The binder, a nanobody, covers a surface made largely of loops and strands on a glutaredoxin domain-containing protein from Kyrpidia. All structures and binding effects described here come from computation, not experiment.

Target sequence: MSYSVAVKDERPRVTLYTSSFCGKCRFAREFLNRLGIPFEEVPVYTPGVVEELLSRTGMMAAPTLRVGQDYVTGYDPGRFTLALIKNGWIEDKEDD

Starting binder: QVQLQESGGGSVQAGGSLTLSCAASGYTSDGTNMGWFRQAPGKENEGVAAINLRIGEETYADSVKGRFTISRDNAKDTVYLRMNSLKPEDTAIYYCASFYDDEETGGLLFYWGQGTQVTVSS

Numbering runs sequentially along each chain, without an antibody scheme. The binder's framework meets target S20, F21, P43 and Y45, and its CDR2 loop also rests on F21. Its CDR3 loop reaches across target S19, F21, C22, V44, Y45, M59 to A62, T73 and Y75. Each candidate mutates the current lead, initially the starting binder, and is compared with it.

## Candidate 1

Q: What does A97W do at the base of CDR3?

A: The modelled interaction gets much weaker, and the mutation is dropped. Binder A97 only grazes target Y45, and with tryptophan no reliable pose emerges. There may be too little room for so large a ring.

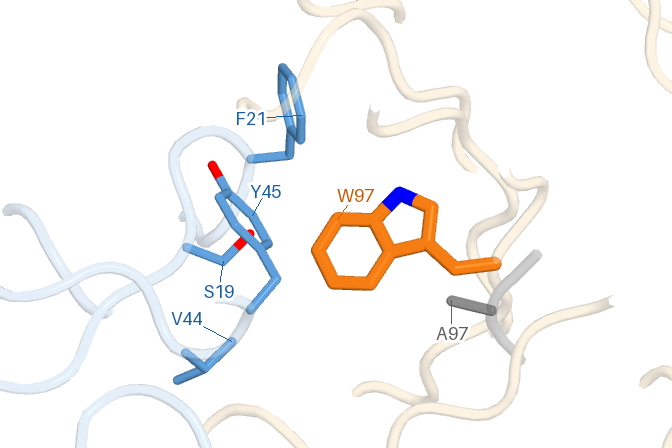
A97W beside target S19, F21, V44 and Y45, with the old side chain gray, the new one orange and target residues blue. Dashes in these pictures mark polar contacts in a single prediction; the text follows the consensus of the predictions, so the two can differ.

## Candidate 2

Q: How does F110H, in CDR3, fare?

A: It weakens the modelled interaction and is not kept. Binder F110 packs against target S19, V44, Y45, M60 and A62, and its backbone hydrogen-bonds to that of M60. Histidine keeps that bond and adds hydrogen bonds to S19 and the M60 backbone, but loses the packing on V44 and A62. Polar contacts apparently cannot make up for a larger, nonpolar ring here.

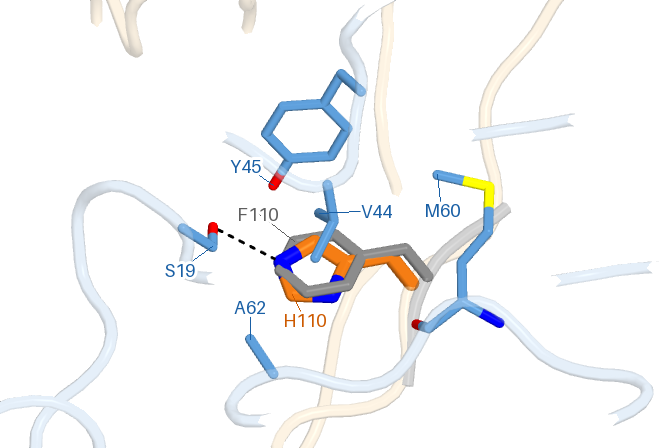
F110H with target S19, V44, Y45, M60 and A62.

## Candidate 3

Q: What happens with F110L?

A: The modelled interaction becomes far weaker, so F110 stays. Leucine is nonpolar too, yet the complex cannot be placed with confidence. Since histidine at least holds a pose, the site between target S19, Y45 and M60 probably prefers a flat aromatic ring.

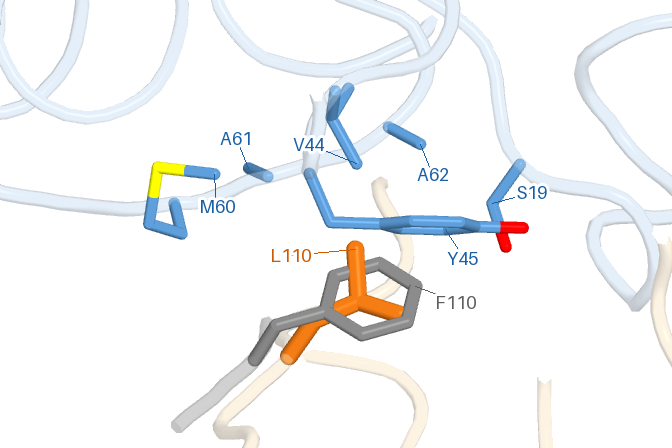
F110L among target S19, V44, Y45 and M60 to A62.

## Candidate 4

Q: What follows from T105D/L108H, both in CDR3?

A: A weaker modelled interaction, and neither is retained. Binder T105 rests on target T73, whereas aspartate just brushes target G74 and Y75. Binder L108 packs on target C22 and makes a backbone hydrogen bond with A62; histidine does neither, and neighbouring L109 loses its packing on target A61. The loop seems to loosen, but either mutation could be responsible.

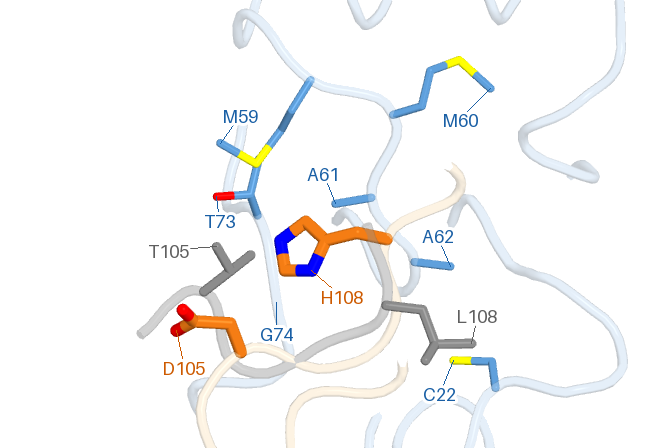
T105D/L108H near target C22, M59 to A62, T73 and G74.

## Candidate 5

Q: How does CDR3 respond to L108G/L109V?

A: The modelled interaction weakens sharply, and the pair is discarded. In the lead, these leucines cover target C22, M59 and A61; without them there is no dependable pose. Glycine removes a side chain and frees the backbone, while valine shortens the reach, so both could plausibly loosen the fit.

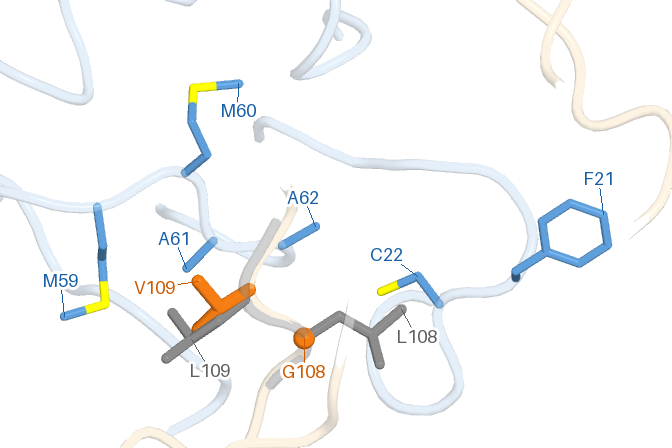
L108G/L109V with target F21, C22 and M59 to A62.

## Candidate 6

Q: What is the effect of T105Q alone?

A: The modelled interaction gets weaker, so threonine remains. Glutamine trades packing on target T73 for a hydrogen bond to it, and also leans on target M59. The contacts do not clearly explain the decline, though ordering a flexible, polar side chain may cost more than the bond returns.

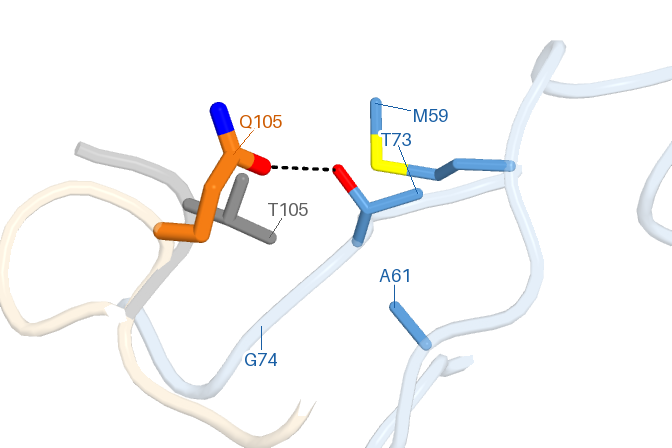
T105Q beside target M59, A61, T73 and G74.

## Candidate 7

Q: What does G107A do within CDR3?

A: It strengthens the modelled interaction and enters the current lead. Like glycine, alanine makes only glancing contact, around target A62, P63 and G74. Binder G106 exchanges its backbone hydrogen bond with target Y75 for one to K24, and binder F110 stops packing on target A62. No contact obviously accounts for the gain; alanine may steady the loop by restricting its backbone.

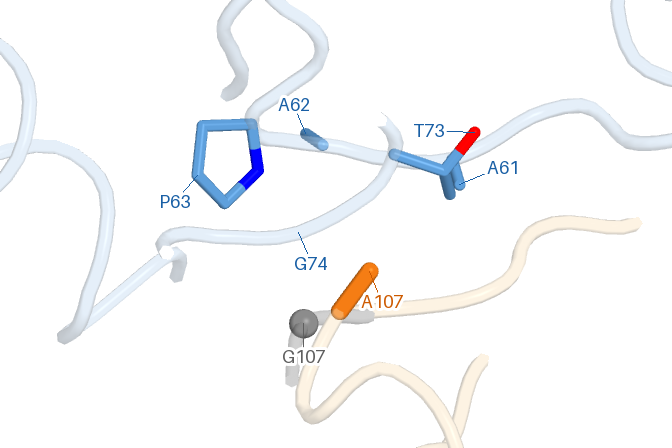
G107A near target A61 to P63, T73 and G74.

## Candidate 8

Q: How does the CDR3 pair F99I/A107L fare?

A: The modelled interaction is much weaker, and the lead is unchanged. No trustworthy pose is found. Isoleucine removes the binder ring that packs on target F21, and leucine may crowd the space near target A62 and P63. The two effects cannot be separated.

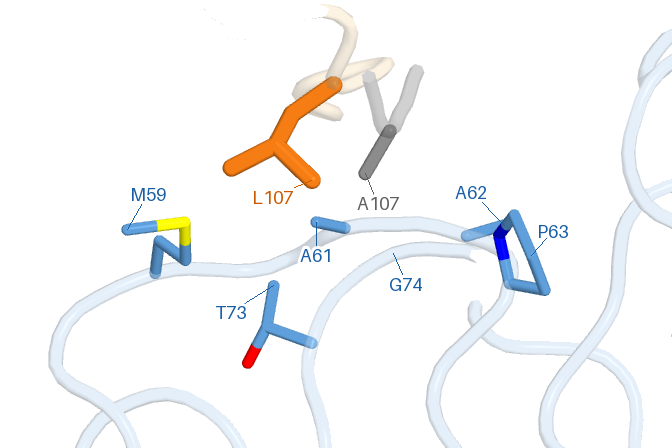
A107L with target M59, A61 to P63, T73 and G74.

## Candidate 9

Q: What comes of T105N/F110N?

A: A far weaker modelled interaction, so both are set aside. The pose is too uncertain to read contacts from. Small polar amides replace the residues that pack on target T73 and on S19, V44 and M60. The result fits the earlier losses at both positions without singling out either.

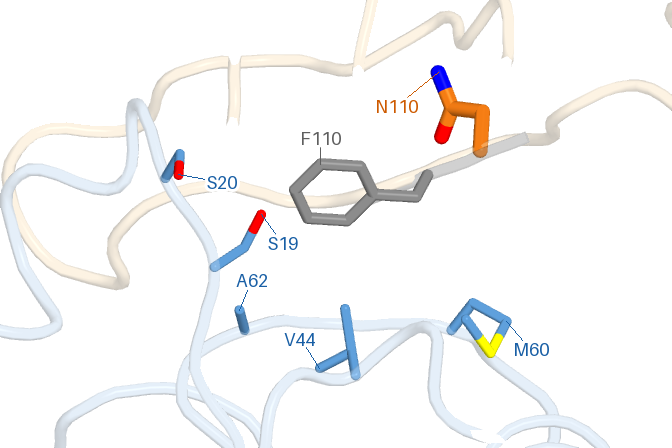
F110N, laid onto the earlier design's pose, with target S19, S20, V44, M60 and A62.

## Candidate 10

Q: What does L108K do?

A: The modelled interaction stays about the same, and leucine is retained. Lysine preserves both the packing on target C22 and the backbone hydrogen bond with A62, presumably because its hydrocarbon stem can stand in for leucine. Binder G106 loses its bond to target K24, and F110 its packing on target V44, with little net effect.

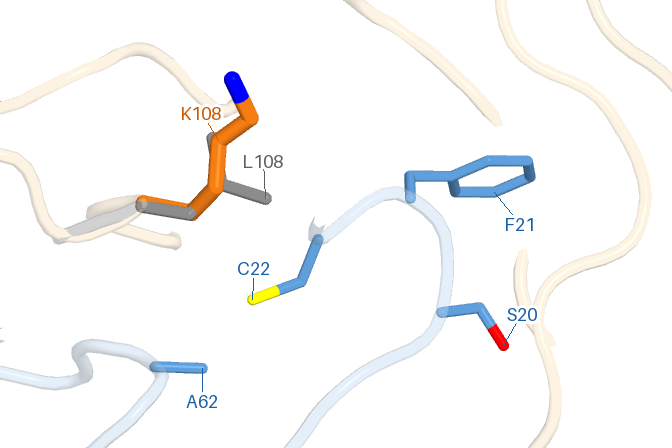
L108K beside target S20, F21, C22 and A62.

## Candidate 11

Q: What happens with Y100W/T105L in CDR3?

A: The modelled interaction gets stronger, and both mutations join the lead. Leucine packs on target T73 as threonine did, but with a larger, wholly nonpolar surface. Binder G106 returns from target K24 to its backbone bond with Y75. Neither ring at binder position 100 touches the target steadily. Better packing at 105 is plausible, but W100 could also help by shaping the loop.

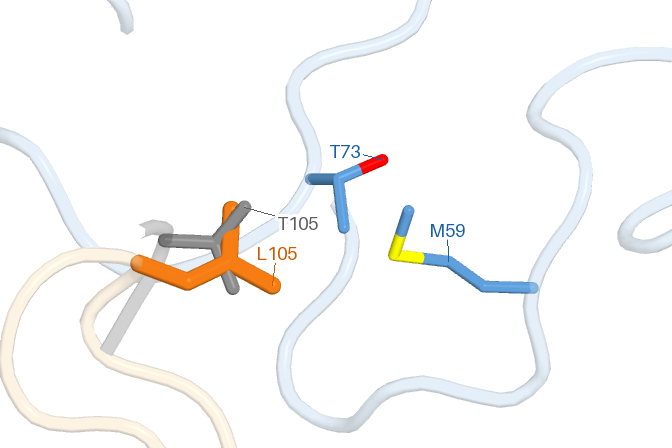
T105L with target M59 and T73.

## Candidate 12

Q: How does R54Y/F99W, spanning CDR2 and CDR3, fare?

A: Together they give a stronger modelled interaction and are carried forward. Tryptophan takes over the packing on target F21 with a broader ring, and binder D101 gains a salt bridge with target K24. Binder position 54 has no lasting target contact before or after. The ring and the bridge are plausible contributors, though neither mutation is tested alone.

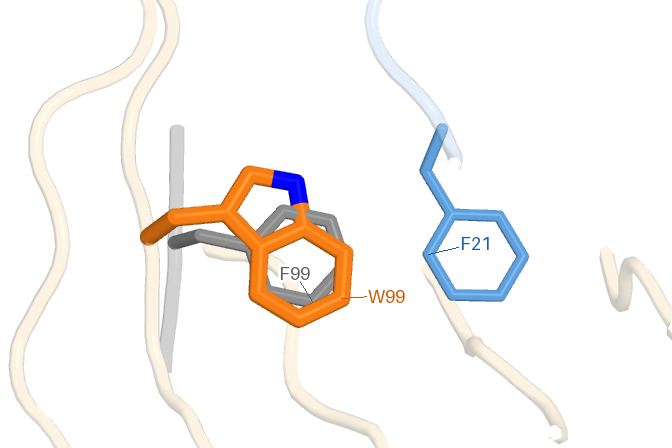
F99W against target F21.

## Candidate 13

Q: What is the result of E103N/L105E in CDR3?

A: The modelled interaction becomes much weaker, and the lead stands. Binder E103 forms a salt bridge with target K24, which neutral asparagine cannot supply. Glutamate at 105 leaves target T73 for M59, putting a charge where leucine offered nonpolar packing. Either change could hurt, and new packing of binder F37 on target S20 does not compensate.

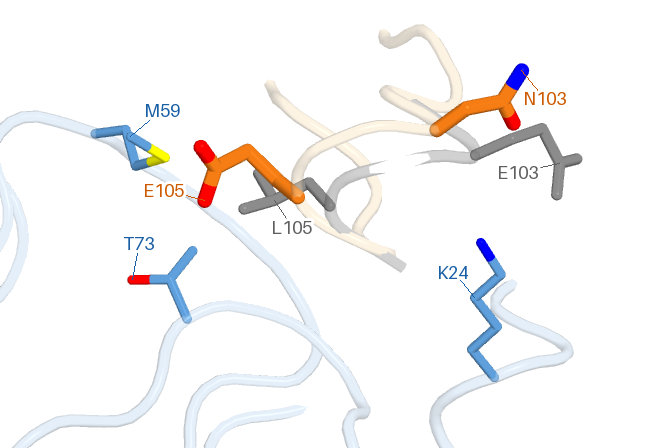
E103N/L105E with target K24, M59 and T73.

## Candidate 14

Q: What does the CDR3 pair G106N/L109V do?

A: It leaves the modelled interaction essentially unchanged and is not adopted. Asparagine keeps the backbone bond with target Y75, adds a side-chain bond to that backbone, and packs on target K24 and Y75. Valine only skims target M59 to A61, where leucine packed. Binder E103 loses its salt bridge, and L105 moves from target T73 to M59. Gains and losses may cancel.

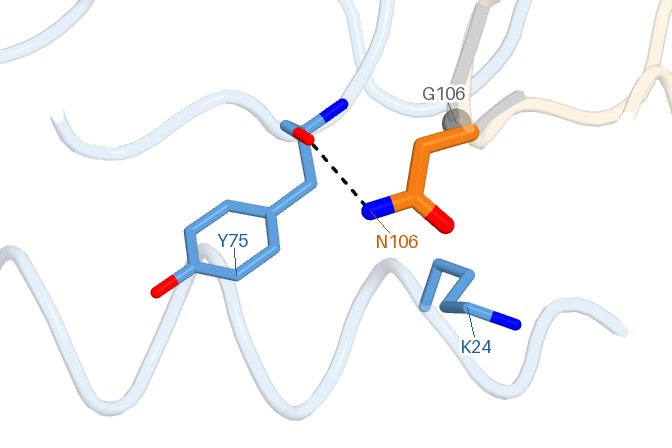
G106N beside target K24 and Y75.

## Candidate 15

Q: What about N52D/L109V, in CDR2 and CDR3?

A: There is little change in the modelled interaction, so the lead remains. Binder position 52 makes no steady target contact as either residue. Valine holds on to target M59 but not A61. This tolerance suggests that L108G was the larger problem in candidate 5, although the lead has changed since.

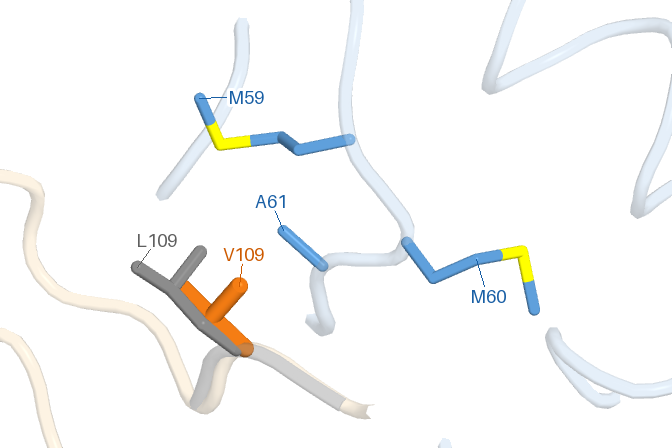
L109V with target M59, M60 and A61.

## Candidate 16

Q: How does T28D/G106N, in CDR1 and CDR3, fare?

A: The modelled interaction holds roughly level, and neither is kept. Binder position 28 has no consistent target contact either way. N106 again packs on target K24 and Y75 and bonds to the Y75 backbone, while the E103 salt bridge disappears and L105 shifts from target T73 to M59. The repeat suggests that asparagine drives this exchange.

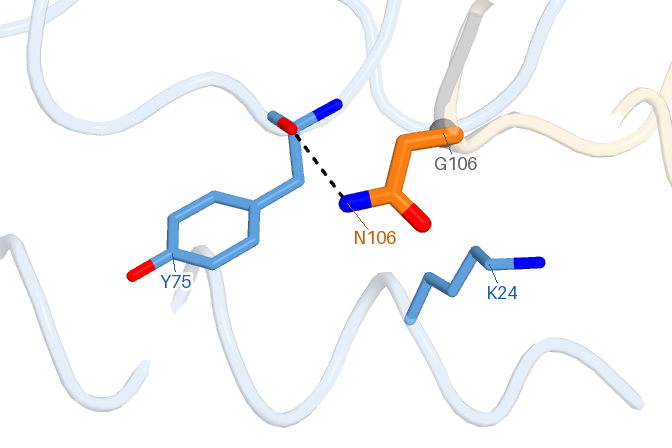
G106N near target K24 and Y75.

## Candidate 17

Q: What follows from I55T/G106N, in CDR2 and CDR3?

A: Much the same modelled interaction, so the lead is retained. Neither residue at binder position 55 engages the target steadily. N106 bonds to the target Y75 backbone, and here both packs on and hydrogen-bonds to target K24. Binder L105 adds packing on target M59. Why the extra contacts bring no gain is unclear.

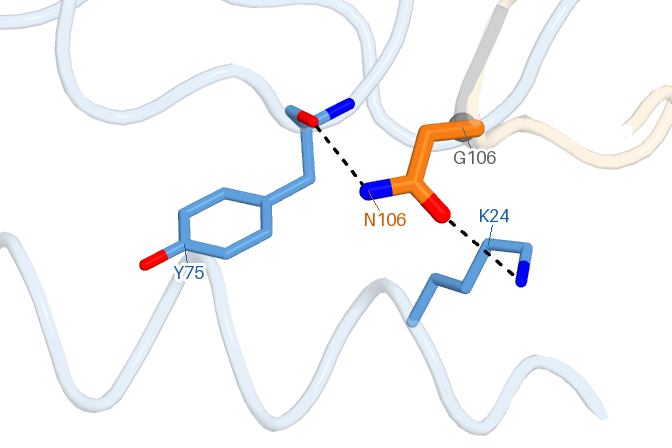
G106N with target K24 and Y75.

## The resulting design

The best design is candidate 12, carrying R54Y/F99W/Y100W/T105L/G107A. Its modelled interaction is much stronger than the starting binder's, and its interface is predicted with confidence.

Final binder: QVQLQESGGGSVQAGGSLTLSCAASGYTSDGTNMGWFRQAPGKENEGVAAINLYIGEETYADSVKGRFTISRDNAKDTVYLRMNSLKPEDTAIYYCASWWDDEELGALLFYWGQGTQVTVSS

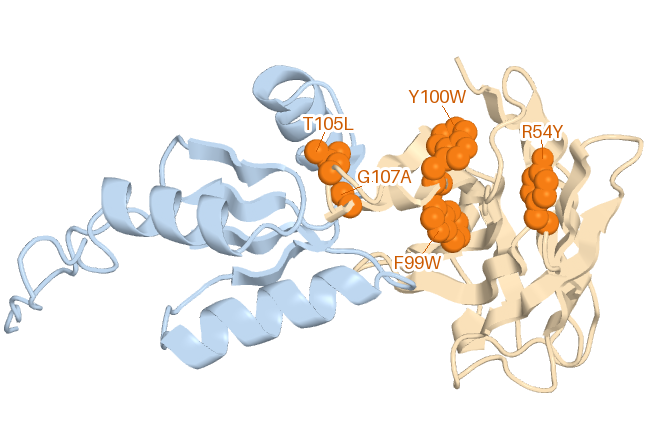
The whole final complex, with the target pale blue, the binder pale orange and side chains that differ from the start as orange spheres.

## What this target wants

The predictions favor aromatic packing at the heart of the interface. Target F21 is surrounded by binder F37, A50, T59 and W99, while binder F110 packs on target S19 and M60. The binder framework adds N45, Y95 and W112 against target Y45, E44 against P43, and a backbone hydrogen bond from G47 to S20.

Along CDR3, they favor keeping the backbone hydrogen bonds from binder 106, 108 and 110 to target Y75, A62 and M60. The preferred binder side chains are alanine at 107, leucine at 105 against target T73, and a long hydrocarbon stem at 108 against target C22. Acidic D101 and E103 complement target K24, although the E103 bridge can be traded for other contacts. Valine at binder 109 and asparagine at 106 are tolerated without evident benefit.

The predictions argue against tryptophan at binder 97, replacing F110, and glutamine at 105. With less certainty, because they appear only in pairs, they also disfavor other polar replacements at 105, glycine or histidine at 108, a bulky residue at 107 and losing the ring at 99. Extra hydrogen bonds alone do not reliably strengthen the modelled interaction.